# Design review: a minibinder against a Maricaulaceae PIN domain-containing protein

The target is a PIN domain-containing protein from Maricaulaceae.

Target sequence: MRLLCDTHSYVWYVTEDSSLSPAARAAIDAGDPVVSLATVWEIAIKVGSKNPPIMASVLERIRSKGLADGFALAGIGMEDVVLAGLMPLHHRDPFDRLLIAQAKNGEMPIVSSDRAFDAYGVERIW

Starting binder: MTDEEVDRIVRRFRRSKERLARSLRREGKPTPEEVAEGSAARGAYRQAWDDGHVVVIEARERAQ

All structures and binding outcomes here are computed predictions, not measurements.

## W49Y

Binder W49, on helix 2, hydrogen-bonds to the backbone of target K65 and rests against target L67 and A68. Predicted binding with W49Y worsens, so the starting design remains the incumbent.

Tyrosine keeps the hydrogen bond and the A68 contact but loses L67. The binder shifts, separating its Y45 from target D69 and breaking the salt bridge from its D50 to target R61. The larger indole probably helps seat the helix.

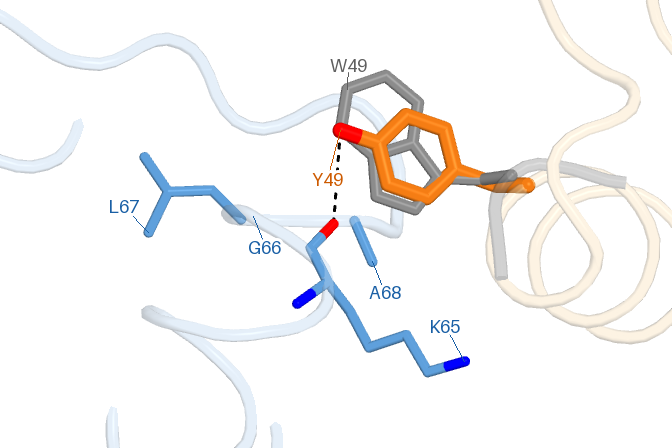
W49Y beside target K65 to A68, with the old side chain gray, the new one orange and target residues blue. Dashes in these pictures mark polar contacts in a single prediction; the text follows the consensus of the predictions, so the two can differ.

## A21S and Y45L

Binder A21, on helix 1, grazes target A30, while Y45, on helix 2, lies against target D69. There is reason to expect that this pair makes binding much weaker, and it is dropped. The mutant cannot be placed reliably on the target, and the effects of the two changes cannot be separated.

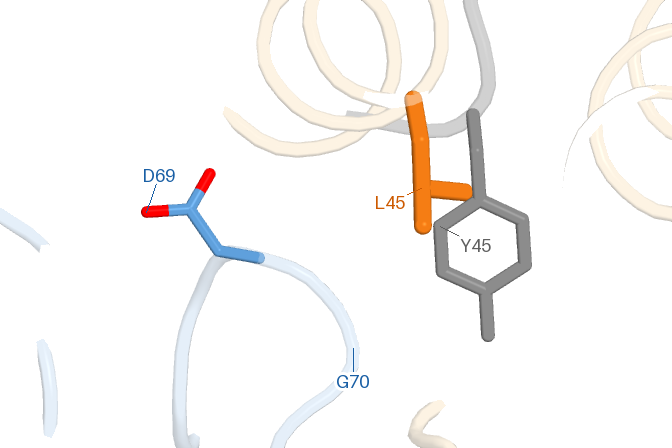
Y45L beside target D69 and G70.

## R14Y and E18R

Neither R14 nor E18, on binder helix 1, touches the target consistently. Predicted affinity goes up with the pair, and this mutant becomes the incumbent. The new Y14 only brushes target G70, and R18 finds no lasting partner, so the contacts do little to explain the gain.

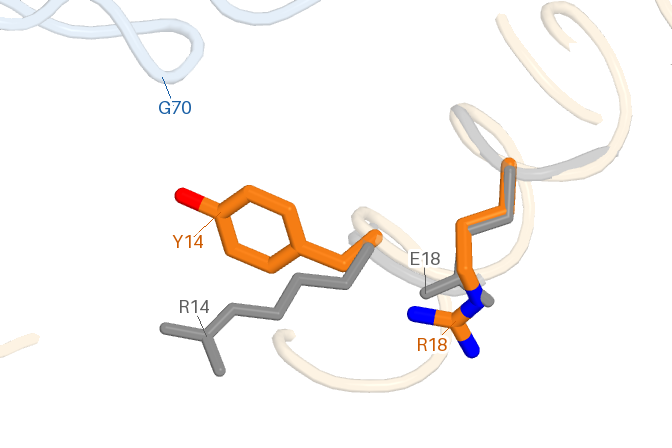
R14Y and E18R with target G70.

## W49L and D50F

Binder W49 engages target K65, L67 and A68. Its neighbor D50 forms a salt bridge with target R61 and a backbone hydrogen bond to target K65. Predicted affinity after both changes stands far below that of the incumbent, which stays. No dependable bound arrangement emerges, perhaps because the indole and the charge pair are lost together.

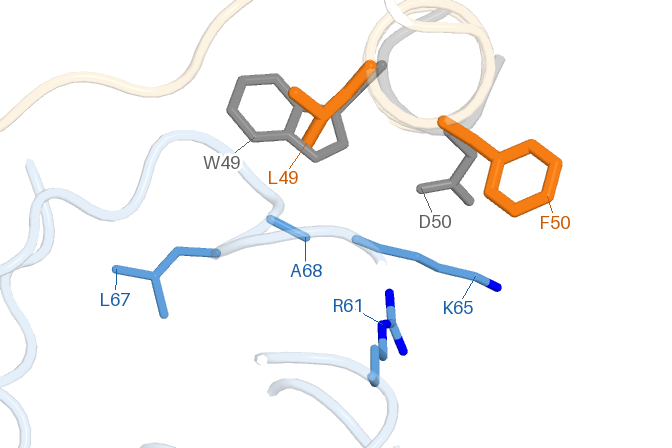
W49L and D50F with target R61, K65, L67 and A68.

## A21S and W49L

In the incumbent, A21 sits against target A30, and W49 bonds to the target K65 backbone while covering L67 and A68. With both changes present, the binder's hold is expected to loosen greatly, and neither is kept.

Serine preserves the A30 contact. Leucine touches target K65 and A68 but loses L67 and the hydrogen bond, which its side chain cannot make. This points to W49L as the likelier cause, though it is not isolated.

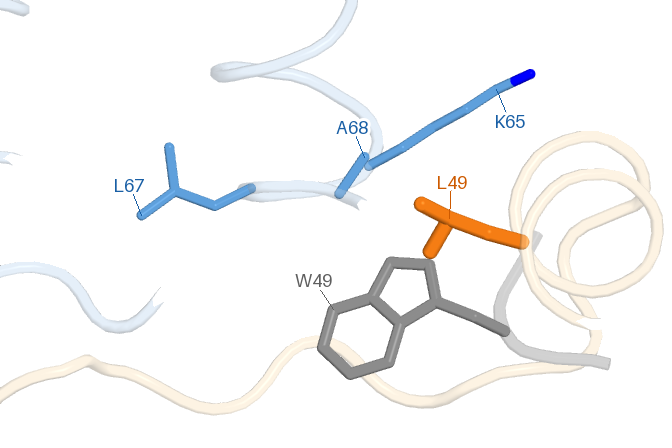
W49L with target K65, L67 and A68.

## R42F

R42, on binder helix 2, forms a salt bridge with target D29 and leans on target D69. Swapped into the incumbent, R42F severely impairs predicted binding and is discarded. The mutant has no trustworthy placement. An uncharged ring presumably cannot replace a cation between two aspartates.

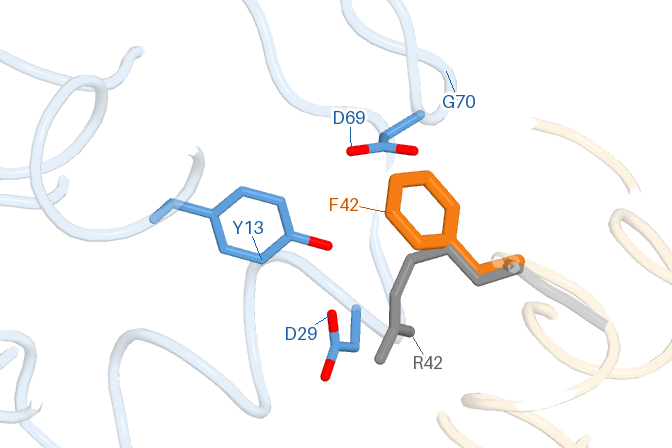
R42F overlaid on the incumbent's pose, with target Y13, D29, D69 and G70.

## F13L

F13, on binder helix 1, covers target D69 and G70. Modelled binding with F13L worsens sharply, so F13 stays. Where the mutant would dock is uncertain. Glycine leaves its backbone exposed, and a flat ring may cover that surface better than branched leucine.

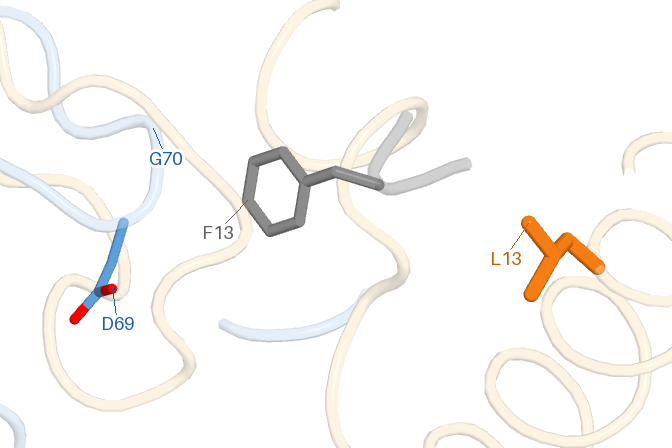
F13L overlaid on the incumbent's pose, with target D69 and G70.

## R46N

R46, on binder helix 2, makes salt bridges with target E16 and D69 but lies near the like charge of target R61. There is reason to expect that R46N makes binding stronger, and it joins the incumbent.

Asparagine nestles against target D69 and hydrogen-bonds to both its side chain and its backbone. Binder R42 gains a salt bridge to D69 and binder W49 a hydrogen bond to the target L67 backbone, although binder Y45 eases away from D69. A close polar fit, with less repulsion from R61, seems to outweigh the lost salt bridges.

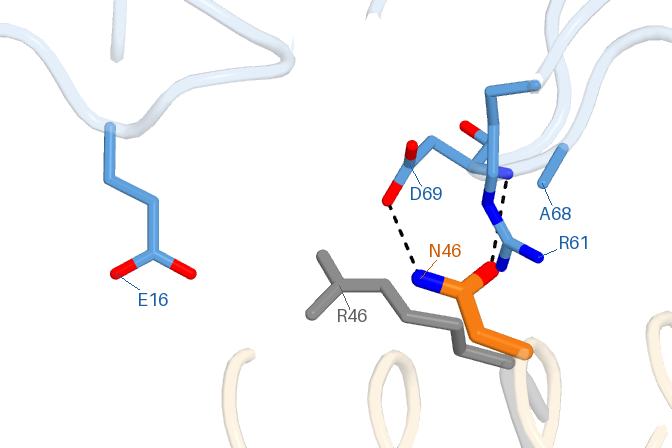
R46N with target E16, R61, A68 and D69.

## Y45K and D50Y

Binder Y45 now only skims target D69 and G70, while binder D50 still engages target R61 and K65. Predicted affinity goes steeply down with this pair, and the incumbent stands. No reliable complex is found. Losing the ring, the salt bridge or both could be responsible.

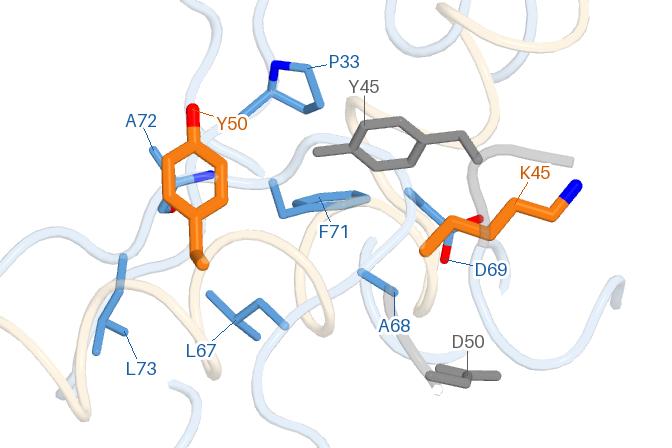
Y45K and D50Y overlaid on the incumbent's pose, with target P33, L67 to D69 and F71 to L73.

## Y45S

This change alters only binder Y45, with its light touch on target D69 and G70. Computed affinity after Y45S stands far below that of the incumbent, so tyrosine stays. The mutant's position is unresolved. Such faint contacts do not explain so large a loss, though the ring might support nearby interface side chains.

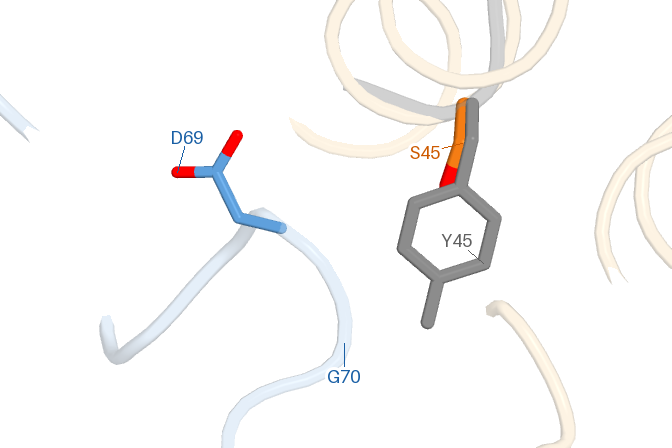
Y45S overlaid on the incumbent's pose, with target D69 and G70.

## L24N and Q64E

L24, on binder helix 1, meets target A26, while Q64, at the binder's C-terminus, has no regular partner on the target. With both changes in place, the binder's grip is predicted to slacken greatly, and the pair is dropped.

N24 merely grazes target A26 and A30, and E64 remains unengaged. Lost hydrophobic contact at position 24 is the likelier cause, although Q64E cannot be excluded.

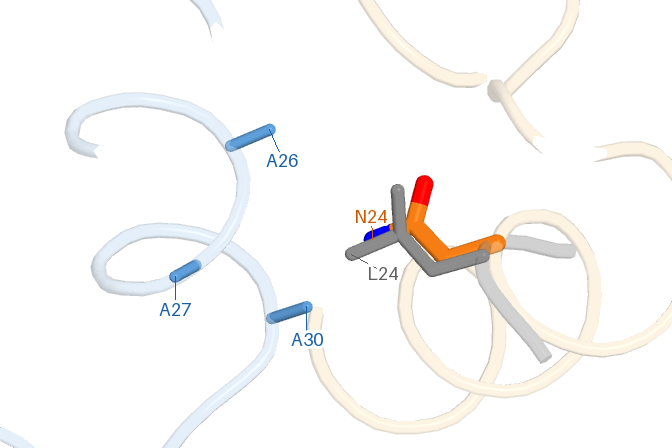
L24N with target A26, A27 and A30.

## A21E

Binder A21 makes only glancing contact with target A30. Introduced into the incumbent, A21E badly impairs modelled binding and is rejected. No clear docking geometry results. There may be too little room beside the target helix for a long, charged side chain.

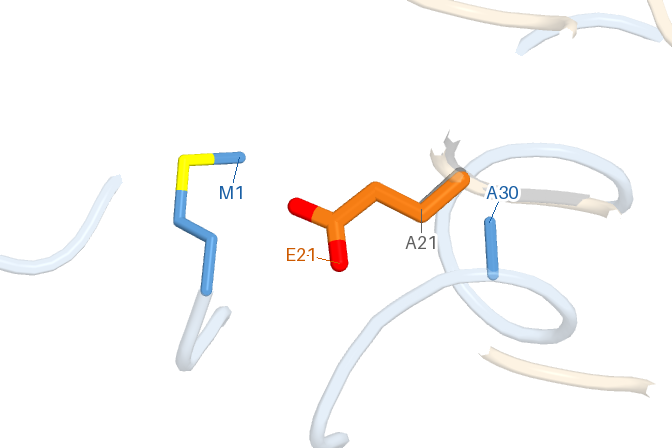
A21E overlaid on the incumbent's pose, with target M1 and A30.

## D3S and K17Y

On binder helix 1, D3 has no persistent target contact, whereas K17 hydrogen-bonds to the backbone of target I28, D29 and G31 and lies along D29. Predicted binding with this pair worsens greatly, and the incumbent stays.

The mutant cannot be positioned with confidence. Lysine probably caps the exposed carbonyls at the end of the target helix, making K17Y the main suspect.

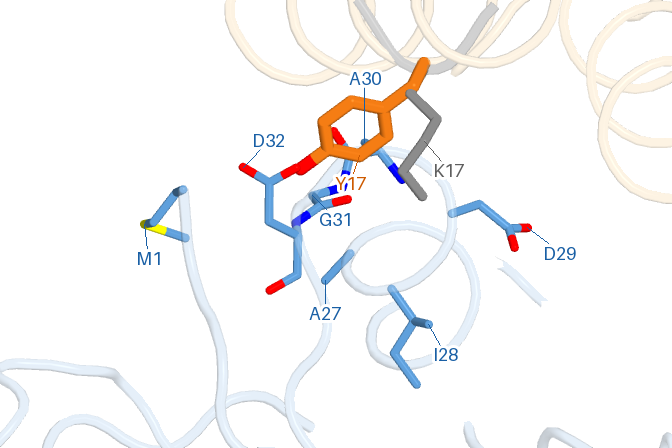
K17Y overlaid on the incumbent's pose, with target M1 and A27 to D32.

## N46S

Binder N46 fits against target D69, bonding to its backbone and side chain. There is reason to expect that N46S makes binding much weaker, so asparagine is retained.

Serine keeps only the side-chain bond, and binder R42 loses its salt bridge to D69. Being small and neutral is apparently not enough here, and the amide's reach seems to matter.

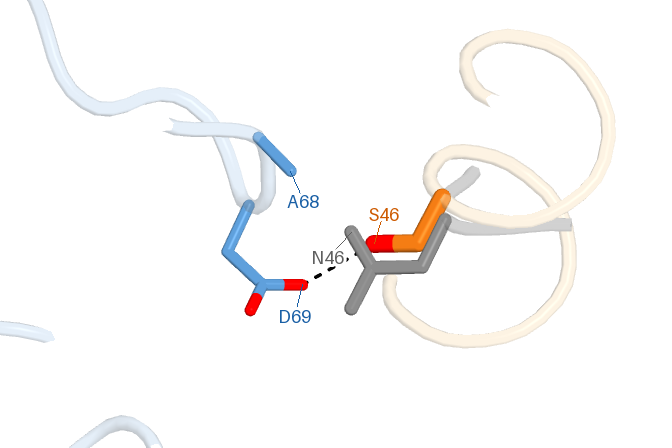
N46S with target A68 and D69.

## V56E and E58R

V56 and E58, on binder helix 3, make no sustained contact with the target. Predicted affinity rises with the pair, and the mutant becomes the incumbent.

R58 hydrogen-bonds to the backbone of target F71, and binder Y45 settles against target D69 and G70, while E56 stays unengaged. Arginine's long, hydrogen-donating side chain plausibly extends the interface, but neither change is tested alone.

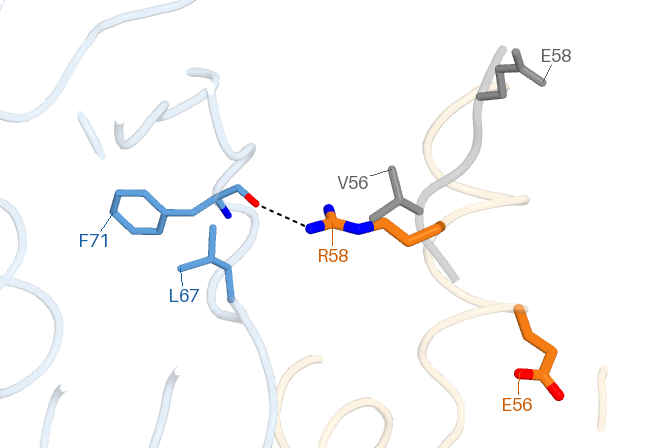
V56E and E58R with target L67 and F71, the previous binder overlaid on the new pose.

## K17M and W49M

Binder K17 bonds to the target backbone at I28, D29 and G31. Binder W49 does so at K65, while also contacting target L67 and A68. Predicted affinity after these changes stands far below that of the incumbent, and both are discarded. No convincing complex emerges. Methionine's side chain donates no hydrogen bond, so either change could remove an anchor.

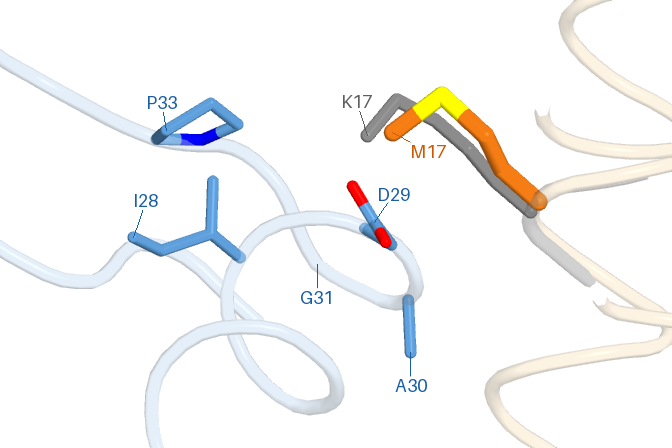
K17M overlaid on the incumbent's pose, with target I28 to G31 and P33.

## K17Y

Here binder K17, with its bonds to the backbone of target I28, D29 and G31, is changed alone. Provided K17Y is present, the binder's hold is expected to loosen drastically, so lysine stays. Placement is again unreliable. The loss needs no help from D3S, which supports the idea that this helix end favors a compact, positive hydrogen-bond donor on a flexible arm.

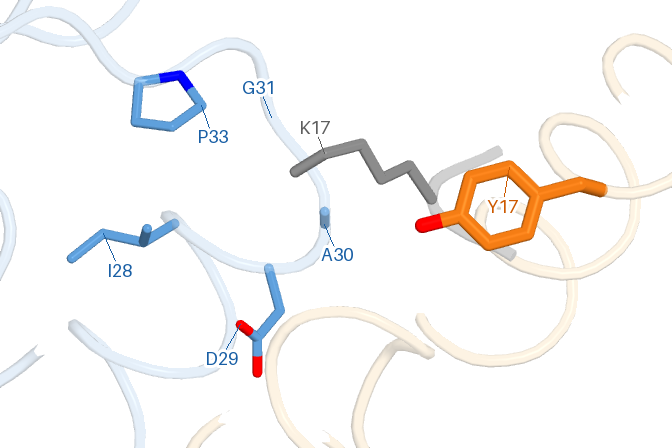
K17Y overlaid on the incumbent's pose, with target I28 to G31 and P33.

## R14Y, E18R, R46N, V56E and E58R together

The best design carries these five changes and is predicted to bind far better than the start, with a confidently modelled interface.

Final binder: MTDEEVDRIVRRFYRSKRRLARSLRREGKPTPEEVAEGSAARGAYNQAWDDGHVVEIRARERAQ

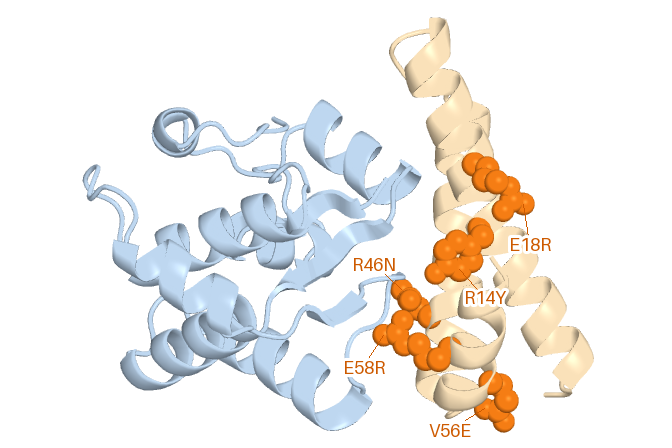
The final complex, with the target pale blue, the binder pale orange and side chains that differ from the start as orange spheres.

## What this target wants

The predictions favor a binder that grips both the target's helix end at A26 to G31 and its K65 to F71 stretch, with many of the hydrogen bonds going to backbone. At the helix end, they favor lysine at binder position 17, a small residue at 21 and hydrophobic contact from L24 and the untested L20.

Around target D69 and G70, they favor aromatic rings at binder positions 13 and 45 and asparagine at 46. Arginine suits position 42, where it ends up pairing with target D69 and hydrogen-bonding to target Y13. Tryptophan at 49 combines a backbone hydrogen bond with broad nonpolar contact, and arginine at 58 may add a hold on target F71. Binder D50 is only ever changed alongside another residue and is not among the final contacts, so its importance is unsettled.

The predictions disfavor shrinking the interface aromatics, replacing binder K17 or R42 with a ring, shortening N46 to serine and placing glutamate at 21. Even lightly touching positions, such as 21 and 45, can carry a large predicted cost when changed.